# Substitutions in a nanobody against a bacterial response regulatory domain-containing protein

The target is a bacterial response regulatory domain-containing protein, or one domain of it: MGTALVVEDSSTDMQIITSCLQQGGINVLVAHSGEEALAKISTQKPDVIILDIVLPGRSGFEVCRELKTAAETSNIPVVICSTKGGEMDKFWGMKQGADAYLAKPVDQNELVRTVKQLIRP

The starting nanobody, numbered sequentially rather than by an antibody scheme, is: QLQLVESGGGLVQAGGSLRLSCTASGSANILGWFRQGPGKEREFVAVILVAGGDSYYVDSVKGRFTISRDNAKNTLYLQMNSLKSEDTAVYYCAALKDTLSEVYDYWGKGTRVTVSS

Folding the sequences together gives this model.
Amino acid sequence: MGTALVVEDSSTDMQIITSCLQQGGINVLVAHSGEEALAKISTQKPDVIILDIVLPGRSGFEVCRELKTAAETSNIPVVICSTKGGEMDKFWGMKQGADAYLAKPVDQNELVRTVKQLIRP
Amino acid sequence: QLQLVESGGGLVQAGGSLRLSCTASGSANILGWFRQGPGKEREFVAVILVAGGDSYYVDSVKGRFTISRDNAKNTLYLQMNSLKSEDTAVYYCAALKDTLSEVYDYWGKGTRVTVSS
Repeated sequence: MGTALVVEDSSTDMQIITSCLQQGGINVLVAHSGEEALAKISTQKPDVIILDIVLPGRSGFEVCRELKTAAETSNIPVVICSTKGGEMDKFWGMKQGADAYLAKPVDQNELVRTVKQLIRP
Repeated sequence: QLQLVESGGGLVQAGGSLRLSCTASGSANILGWFRQGPGKEREFVAVILVAGGDSYYVDSVKGRFTISRDNAKNTLYLQMNSLKSEDTAVYYCAALKDTLSEVYDYWGKGTRVTVSS
């Protein structure tokens, strides 16, 4: 089964998201900032990135844009999962290149379905 | 701080037209209109991406409403044509500003539109 990198600075939200993915049979790597995520991706490319918008340092929108403009990461699907779930936030996230946008609180079935669909070749 | 001030609401007969304006005190990445009808949740109407000018609409207003922006005046417009009683609502101007480190949502106080049959 595939590997997801979860980028989240909240320990509570990290635990919820990782538990949902693990119960769905998805391997999980974790990062607590955009900078940590980029470092981990350079070591091991995940099959999908689960990205919160509210992060220390750079926002998740900026991180998504960087991932989607760099040749080495542009093919990795990005799912934004954030408390910023309004329609403007969704349009902005999709404009930055996100492959999906899920509002918190996360629905486990929706999250796992979305991730599995994006990991499939 | 970004301030949004709406104007142009009022009473109009079904089939009529009305133009809403929203003056923004600063820059934003997205500007948009939302509305809240009596006893309903606030819903998306239209947004415009400030860079590039792309616009998006809820299906129920496509072909009837046009969102536009005057860059020089930093003013957002909503031209509402062929109005229906279902369009009765308080209309809110909204903005999203994405900095390098933070994302901010701003809302106006709203302007009331009443469509009489």

All structures and outcomes here are computed predictions, and no binding has been measured.

## L96I

Binder Leu96 rests against target Met88, Asp89 and Trp92. What happens when it becomes its isomer, isoleucine?

The variant comes out far behind the starting design in the prediction, so the start remains the baseline. No reliable binding pose emerges. Isoleucine is just as large but branches closer to the backbone, which suggests that shape matters here.

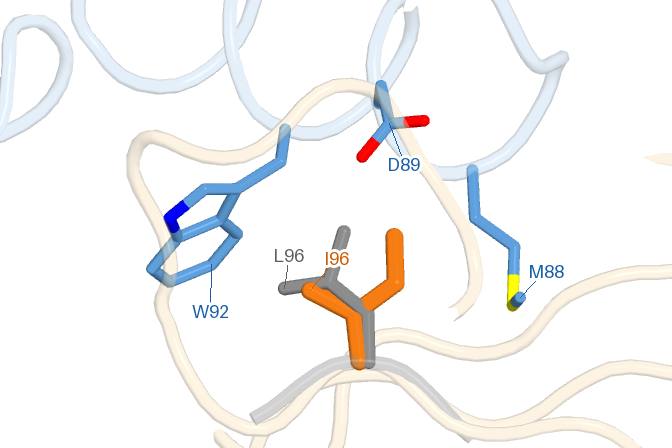
L96I laid onto the baseline pose, with the old side chain in gray, the new one in orange, and target Met88, Asp89 and Trp92 in blue. In every panel, a dashed line is a polar contact in that particular model; only those that persist from model to model count as bonds in the text.

## A95Y

Binder Ala95 only grazes target Met88. How does tyrosine fare in its place?

It is predicted to destabilize the complex severely, leaving the nanobody's placement uncertain. So faint an original contact does not explain the loss; the large ring may instead crowd the nanobody's own structure.

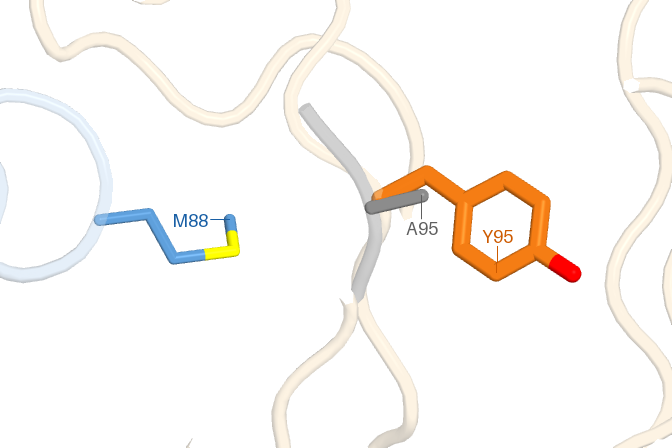
A95Y laid onto the baseline pose, beside target Met88.

## D105E

Binder Asp105 forms a salt bridge with target Lys84 and lies near the like charge of target Asp89. What does glutamate do here?

Although the charge is the same, the variant falls far behind in the prediction and has no dependable pose. The extra methylene may shift the carboxylate away from the target's lysine or toward its aspartate.

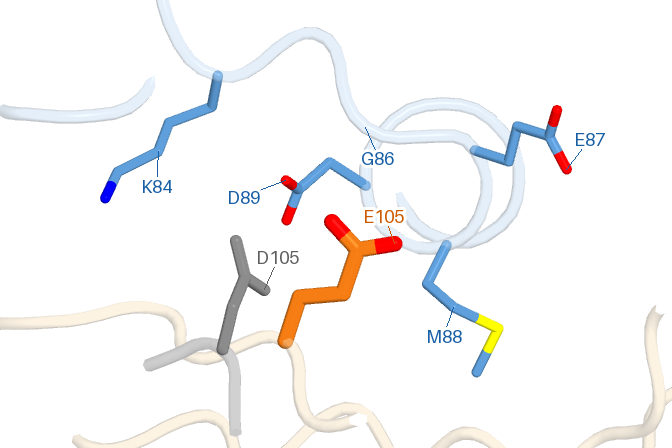
D105E with target Lys84, Glu87, Met88 and Asp89.

## L96F

What follows when binder Leu96, in contact with target Met88, Asp89 and Trp92, gives way to phenylalanine?

A large destabilization is predicted, and the new contacts cannot be read with confidence. A broad, rigid ring probably fits poorly in a space that suits leucine, even though both side chains are hydrophobic.

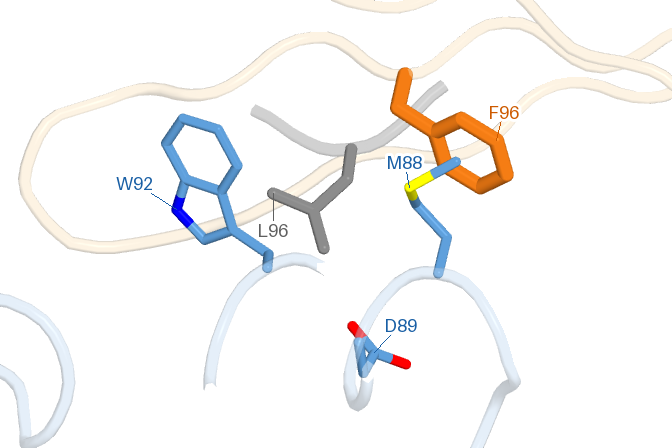
L96F with target Met88, Asp89 and Trp92.

## V103N

Binder Val103 lies against target Phe61 and Lys84 and makes a backbone hydrogen bond to that lysine. How does asparagine compare?

Asparagine comes out far behind in the prediction, without a trustworthy pose. Its polar amide is likely a poor partner for an aromatic ring and the hydrocarbon stem of a lysine.

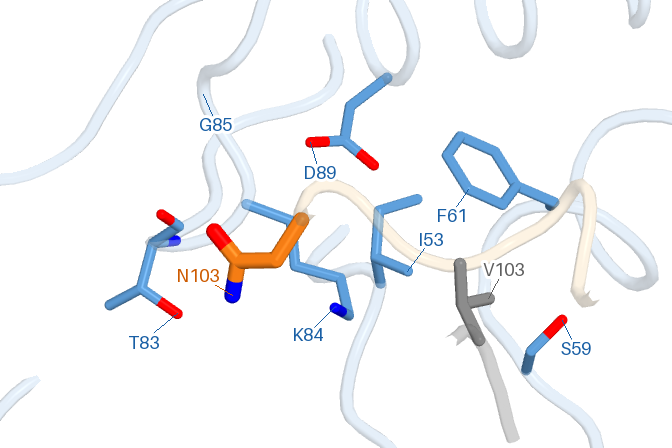
V103N laid onto the baseline pose, among target residues including Ile53, Phe61 and Lys84.

## L100V

The backbone of binder Leu100 hydrogen-bonds to the backbone of target Ser59. What is the effect of valine at this position?

Valine is predicted to destabilize the complex, and the binding geometry becomes uncertain. Branching at the beta carbon, the first atom of the side chain, restricts backbone angles and may make this hydrogen bond harder to form.

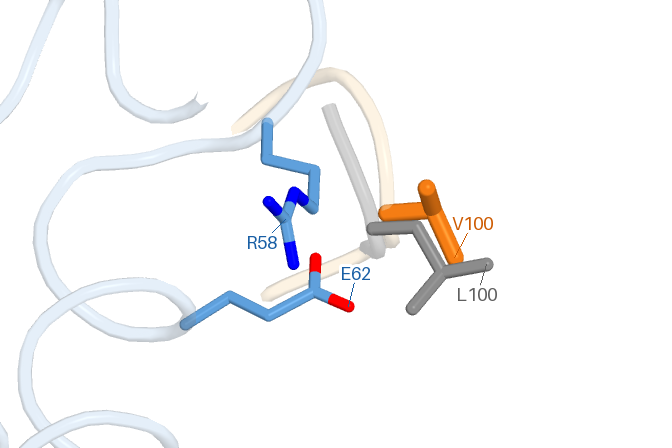
L100V with target Arg58 and Glu62.

## L100I

What if binder Leu100, with its main-chain bond to target Ser59, becomes isoleucine instead?

The prediction puts this variant far behind the baseline and settles on no clear pose. Isoleucine shares leucine's size and valine's beta branch, so branching looks a likelier common cause than lost bulk.

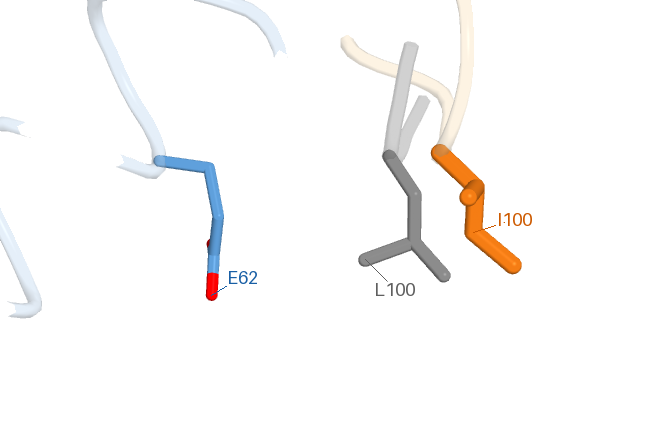
L100I laid onto the baseline pose, near target Glu62.

## D98P

Binder Asp98 contacts target Phe61 and Trp92 and forms a hydrogen bond with the tryptophan. How does the complex respond to proline?

The substitution is predicted to destabilize it greatly, and no credible arrangement is found. Proline's side chain cannot form hydrogen bonds, and its ring constrains the backbone, so it may both remove a contact and distort the loop.

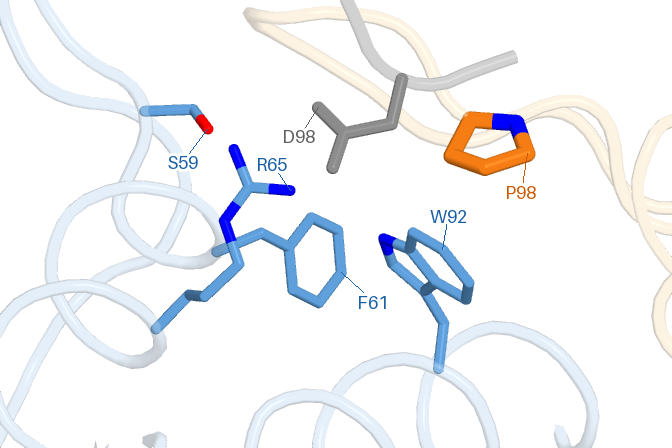
D98P with target Ser59, Phe61, Arg65 and Trp92.

## A94F

Binder Ala94 sits against target Met88. What comes of replacing it with phenylalanine?

This variant lands far behind in the prediction, with its pose unresolved. Aromatic rings often pair well with methionine, but there is probably too little room for one at the base of this binding loop.

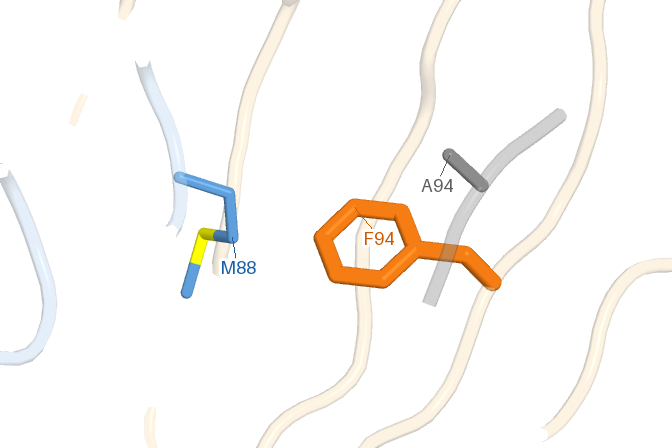
A94F beside target Met88.

## V103T

Binder Val103 touches target Phe61 and Lys84, with a backbone hydrogen bond to the latter. Where does threonine, of nearly the same shape, rank?

It comes out far behind in the prediction and yields no reliable contacts. Since threonine essentially trades a methyl for a hydroxyl, this result and the asparagine variant together point to a need for nonpolar surface.

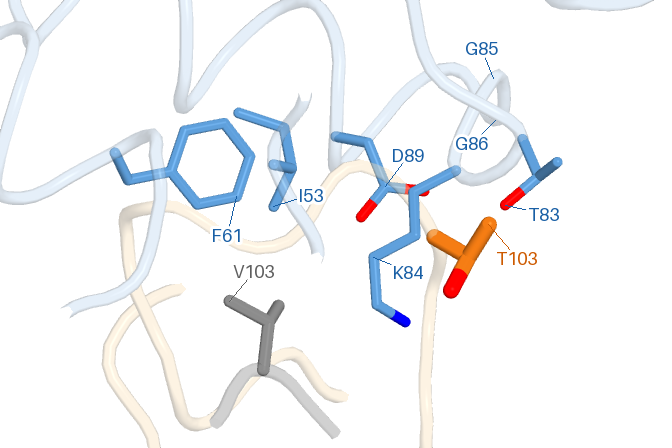
V103T laid onto the baseline pose, among target residues including Ile53, Phe61 and Lys84.

## S101I

Binder Ser101 makes only glancing contact with target Leu55, Gly57 and Ser59. What does isoleucine change?

It is predicted to stabilize the complex, and S101I is carried forward in the new baseline. Ile101 brushes the same target residues plus Arg58. These light contacts explain little, though isoleucine may cover some surface at the rim or steady the binder's loop.

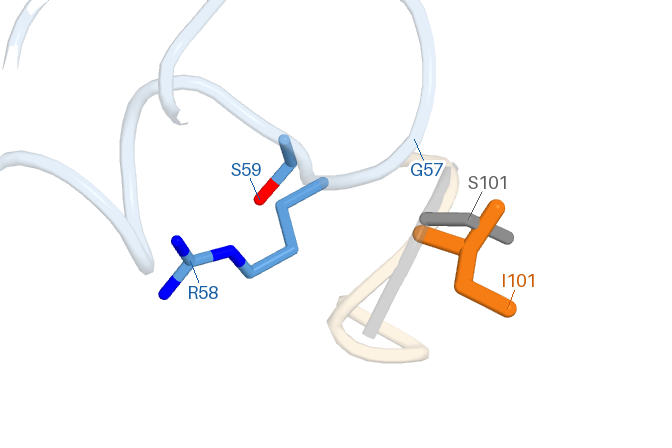
S101I with target Gly57, Arg58 and Ser59.

## Y56W

Binder Tyr56 leans on target Phe91. How does tryptophan perform there?

The variant comes out behind the new baseline in the prediction, so tyrosine stays. Trp56 still meets target Phe91, and the contacts alone do not account for the difference. Perhaps the larger ring sits less comfortably while gaining no further partner.

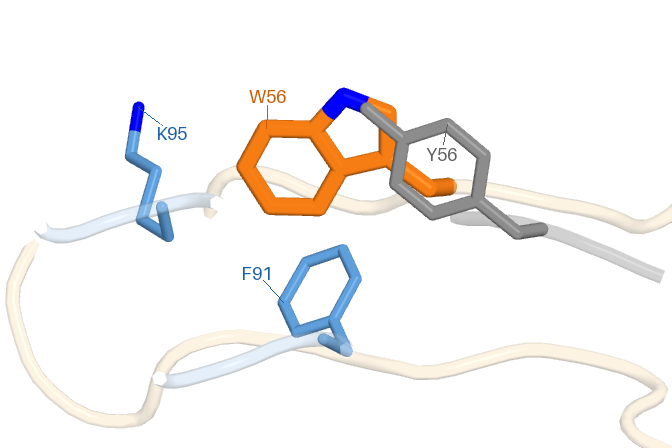
Y56W with target Phe91 and Lys95.

## N29W

Binder Asn29 lies against target Trp92. What results when it too becomes a tryptophan?

The complex is predicted to be strongly destabilized, with no well-defined pose. Two indole rings need space and the proper angle to stack, and this position may offer neither.

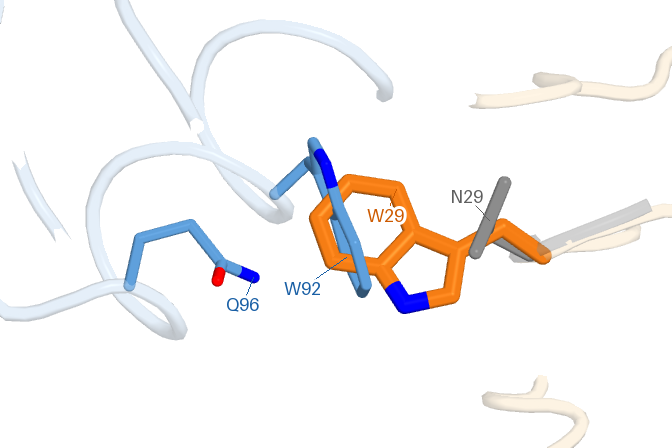
N29W laid onto the baseline pose, near target Trp92 and Gln96.

## L96Q

How does glutamine fare in place of binder Leu96, which nestles among target Met88, Asp89 and Trp92?

Glutamine trails far behind in the prediction, and the nanobody cannot be placed with confidence. Burying an amide between methionine and tryptophan likely costs hydrogen bonds to water that the site does not repay.

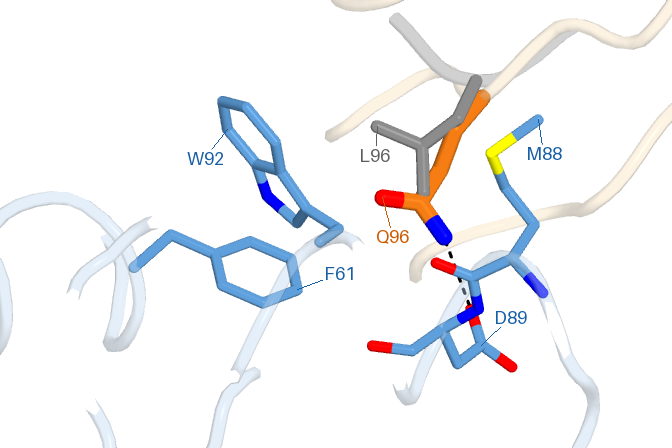
L96Q with target Phe61, Met88, Asp89 and Trp92.

## L96T

And what if threonine replaces binder Leu96 against the same target residues, Met88, Asp89 and Trp92?

Again a severe destabilization is predicted, without a convincing pose. Threonine is shorter, more polar and beta-branched. Taken with isoleucine, phenylalanine and glutamine, it suggests that the site depends on both leucine's shape and its hydrophobicity.

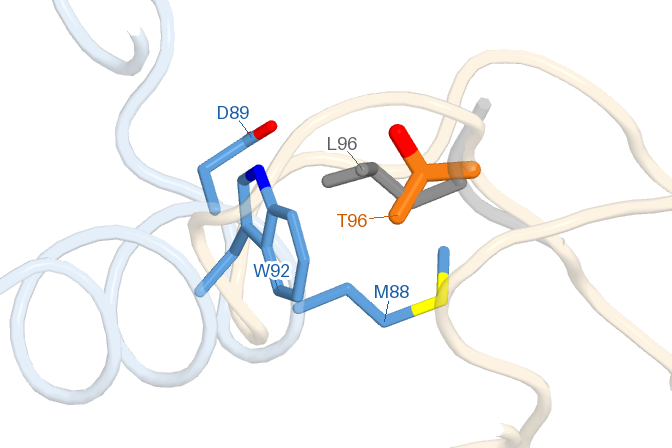
L96T laid onto the baseline pose, with target Met88, Asp89 and Trp92.

## I30W

In the baseline, binder Ile30 contacts target Met88, Phe91 and Trp92. What does tryptophan do against this hydrophobic patch?

It comes out far behind in the prediction, and its contacts are uncertain. The three target residues lie along one face of a helix, and the bulky indole may hold the nanobody away from that face.

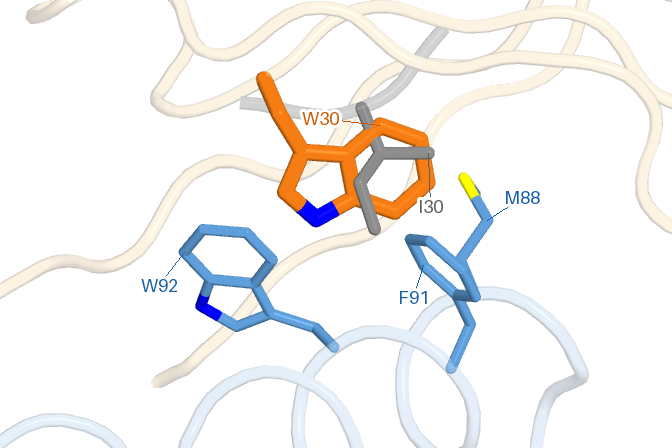
I30W with target Met88, Phe91 and Trp92.

## I101W

Binder Ile101 skims target Leu55, Gly57, Arg58 and Ser59. How does a tryptophan compare with it?

Tryptophan is predicted to destabilize the complex sharply, leaving no dependable binding mode. Whatever isoleucine gains over serine does not extend to every hydrophobic residue, perhaps because a side chain this large disturbs the loop.

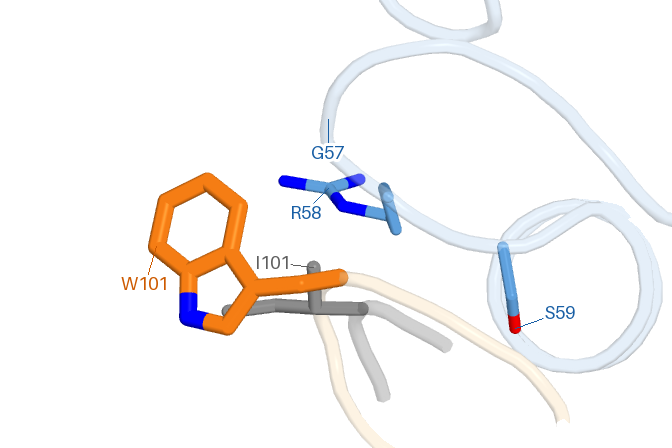
I101W with target Gly57, Arg58 and Ser59.

## I30L+G52D

Binder Ile30 meets target Met88, Phe91 and Trp92, while binder Gly52 has no consistent contact with the target. What happens when they become leucine and aspartate, respectively?

The pair comes out far ahead in the prediction, and both substitutions join S101I in the baseline. Leu30 keeps the same three partners, and Asp52 likewise makes no lasting target contact. Elsewhere, binder Val47 gains contact with target Met88, and binder Asp54 with target Lys95. Binder Phe34 loses its contact with target Glu87, as does binder Ala94 with target Met88.

Leucine may let the nanobody settle differently on the helix, or aspartate may reshape its own loop. Neither substitution is tested alone, so neither can be given the credit.

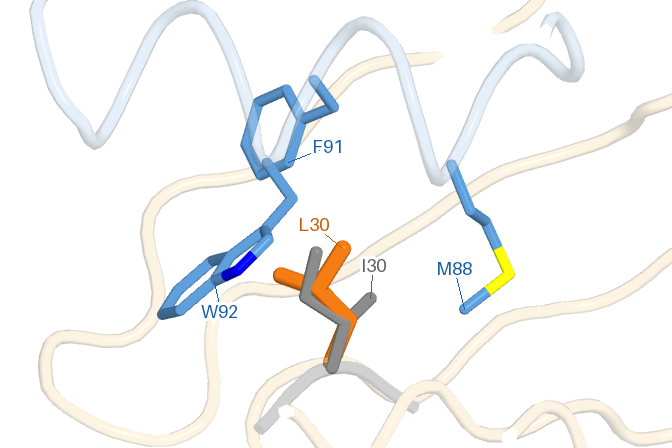
I30L with target Met88, Phe91 and Trp92.

## L100G

Binder Leu100 now rests on target Glu62 as well as bonding, backbone to backbone, with target Ser59. What follows when glycine removes its side chain?

The substitution is predicted to stabilize the complex and is kept. Gly100 retains the bond to target Ser59 and gives up the packing against target Glu62. Backbone freedom would explain all the variants here: glycine allows angles that are awkward for leucine and harder still for valine or isoleucine.

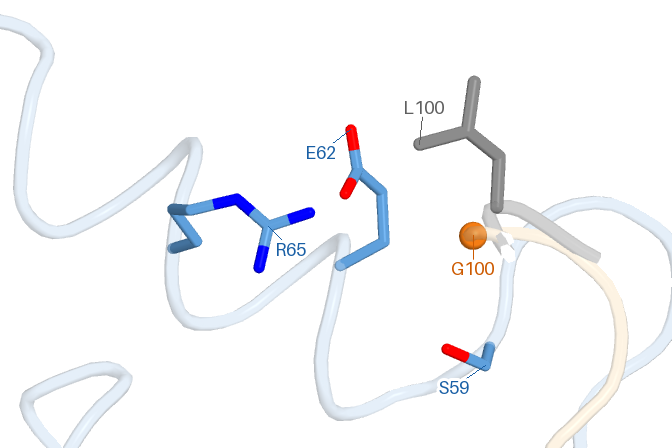
L100G with target Ser59, Glu62 and Arg65.

## The resulting design

The best design overall carries I30L+G52D+L100G+S101I. It comes out far ahead of the start in the prediction, and its interface is modelled with confidence.

Its sequence is: QLQLVESGGGLVQAGGSLRLSCTASGSANLLGWFRQGPGKEREFVAVILVADGDSYYVDSVKGRFTISRDNAKNTLYLQMNSLKSEDTAVYYCAALKDTGIEVYDYWGKGTRVTVSS

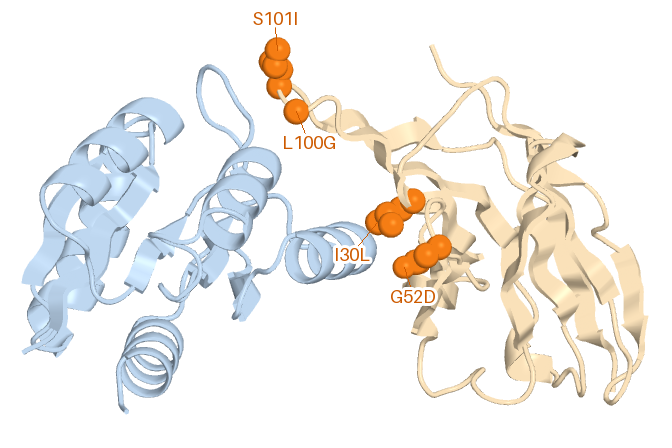
The whole final complex, with the target in pale blue, the binder in pale orange and the side chains that differ from the start as orange spheres.

## What this target wants from a binder

The predictions favor closely fitted aliphatic side chains against the target's helical patch of Met88, Phe91 and Trp92. Binder Leu96 is preferred over every alternative tried, and Leu30 is favored in combination with Asp52. Binder Asn29, Phe34, Val47, Leu49 and Tyr56 also cover this patch, while the small, nonpolar Val103 meets target Phe61 and Lys84.

Precisely placed polar contacts surround this core in the model. Binder Asp98 hydrogen-bonds to target Trp92, and binder Asp105 and Asp54 form salt bridges with target Lys84 and Lys95, respectively. Beside the target loop containing Ser59, the predictions favor glycine at binder position 100, where the backbone makes the contact, and isoleucine at 101.

In the binder, they argue against larger aromatic side chains at 29, 30, 56, 94, 95, 96 and 101, polar ones at 96 and 103, beta-branched ones at 96 and 100, proline at 98 and a longer acid at 105. Even a chemically conservative substitution can carry a large predicted cost on this surface, so length and branching deserve as much attention as charge and hydrophobicity.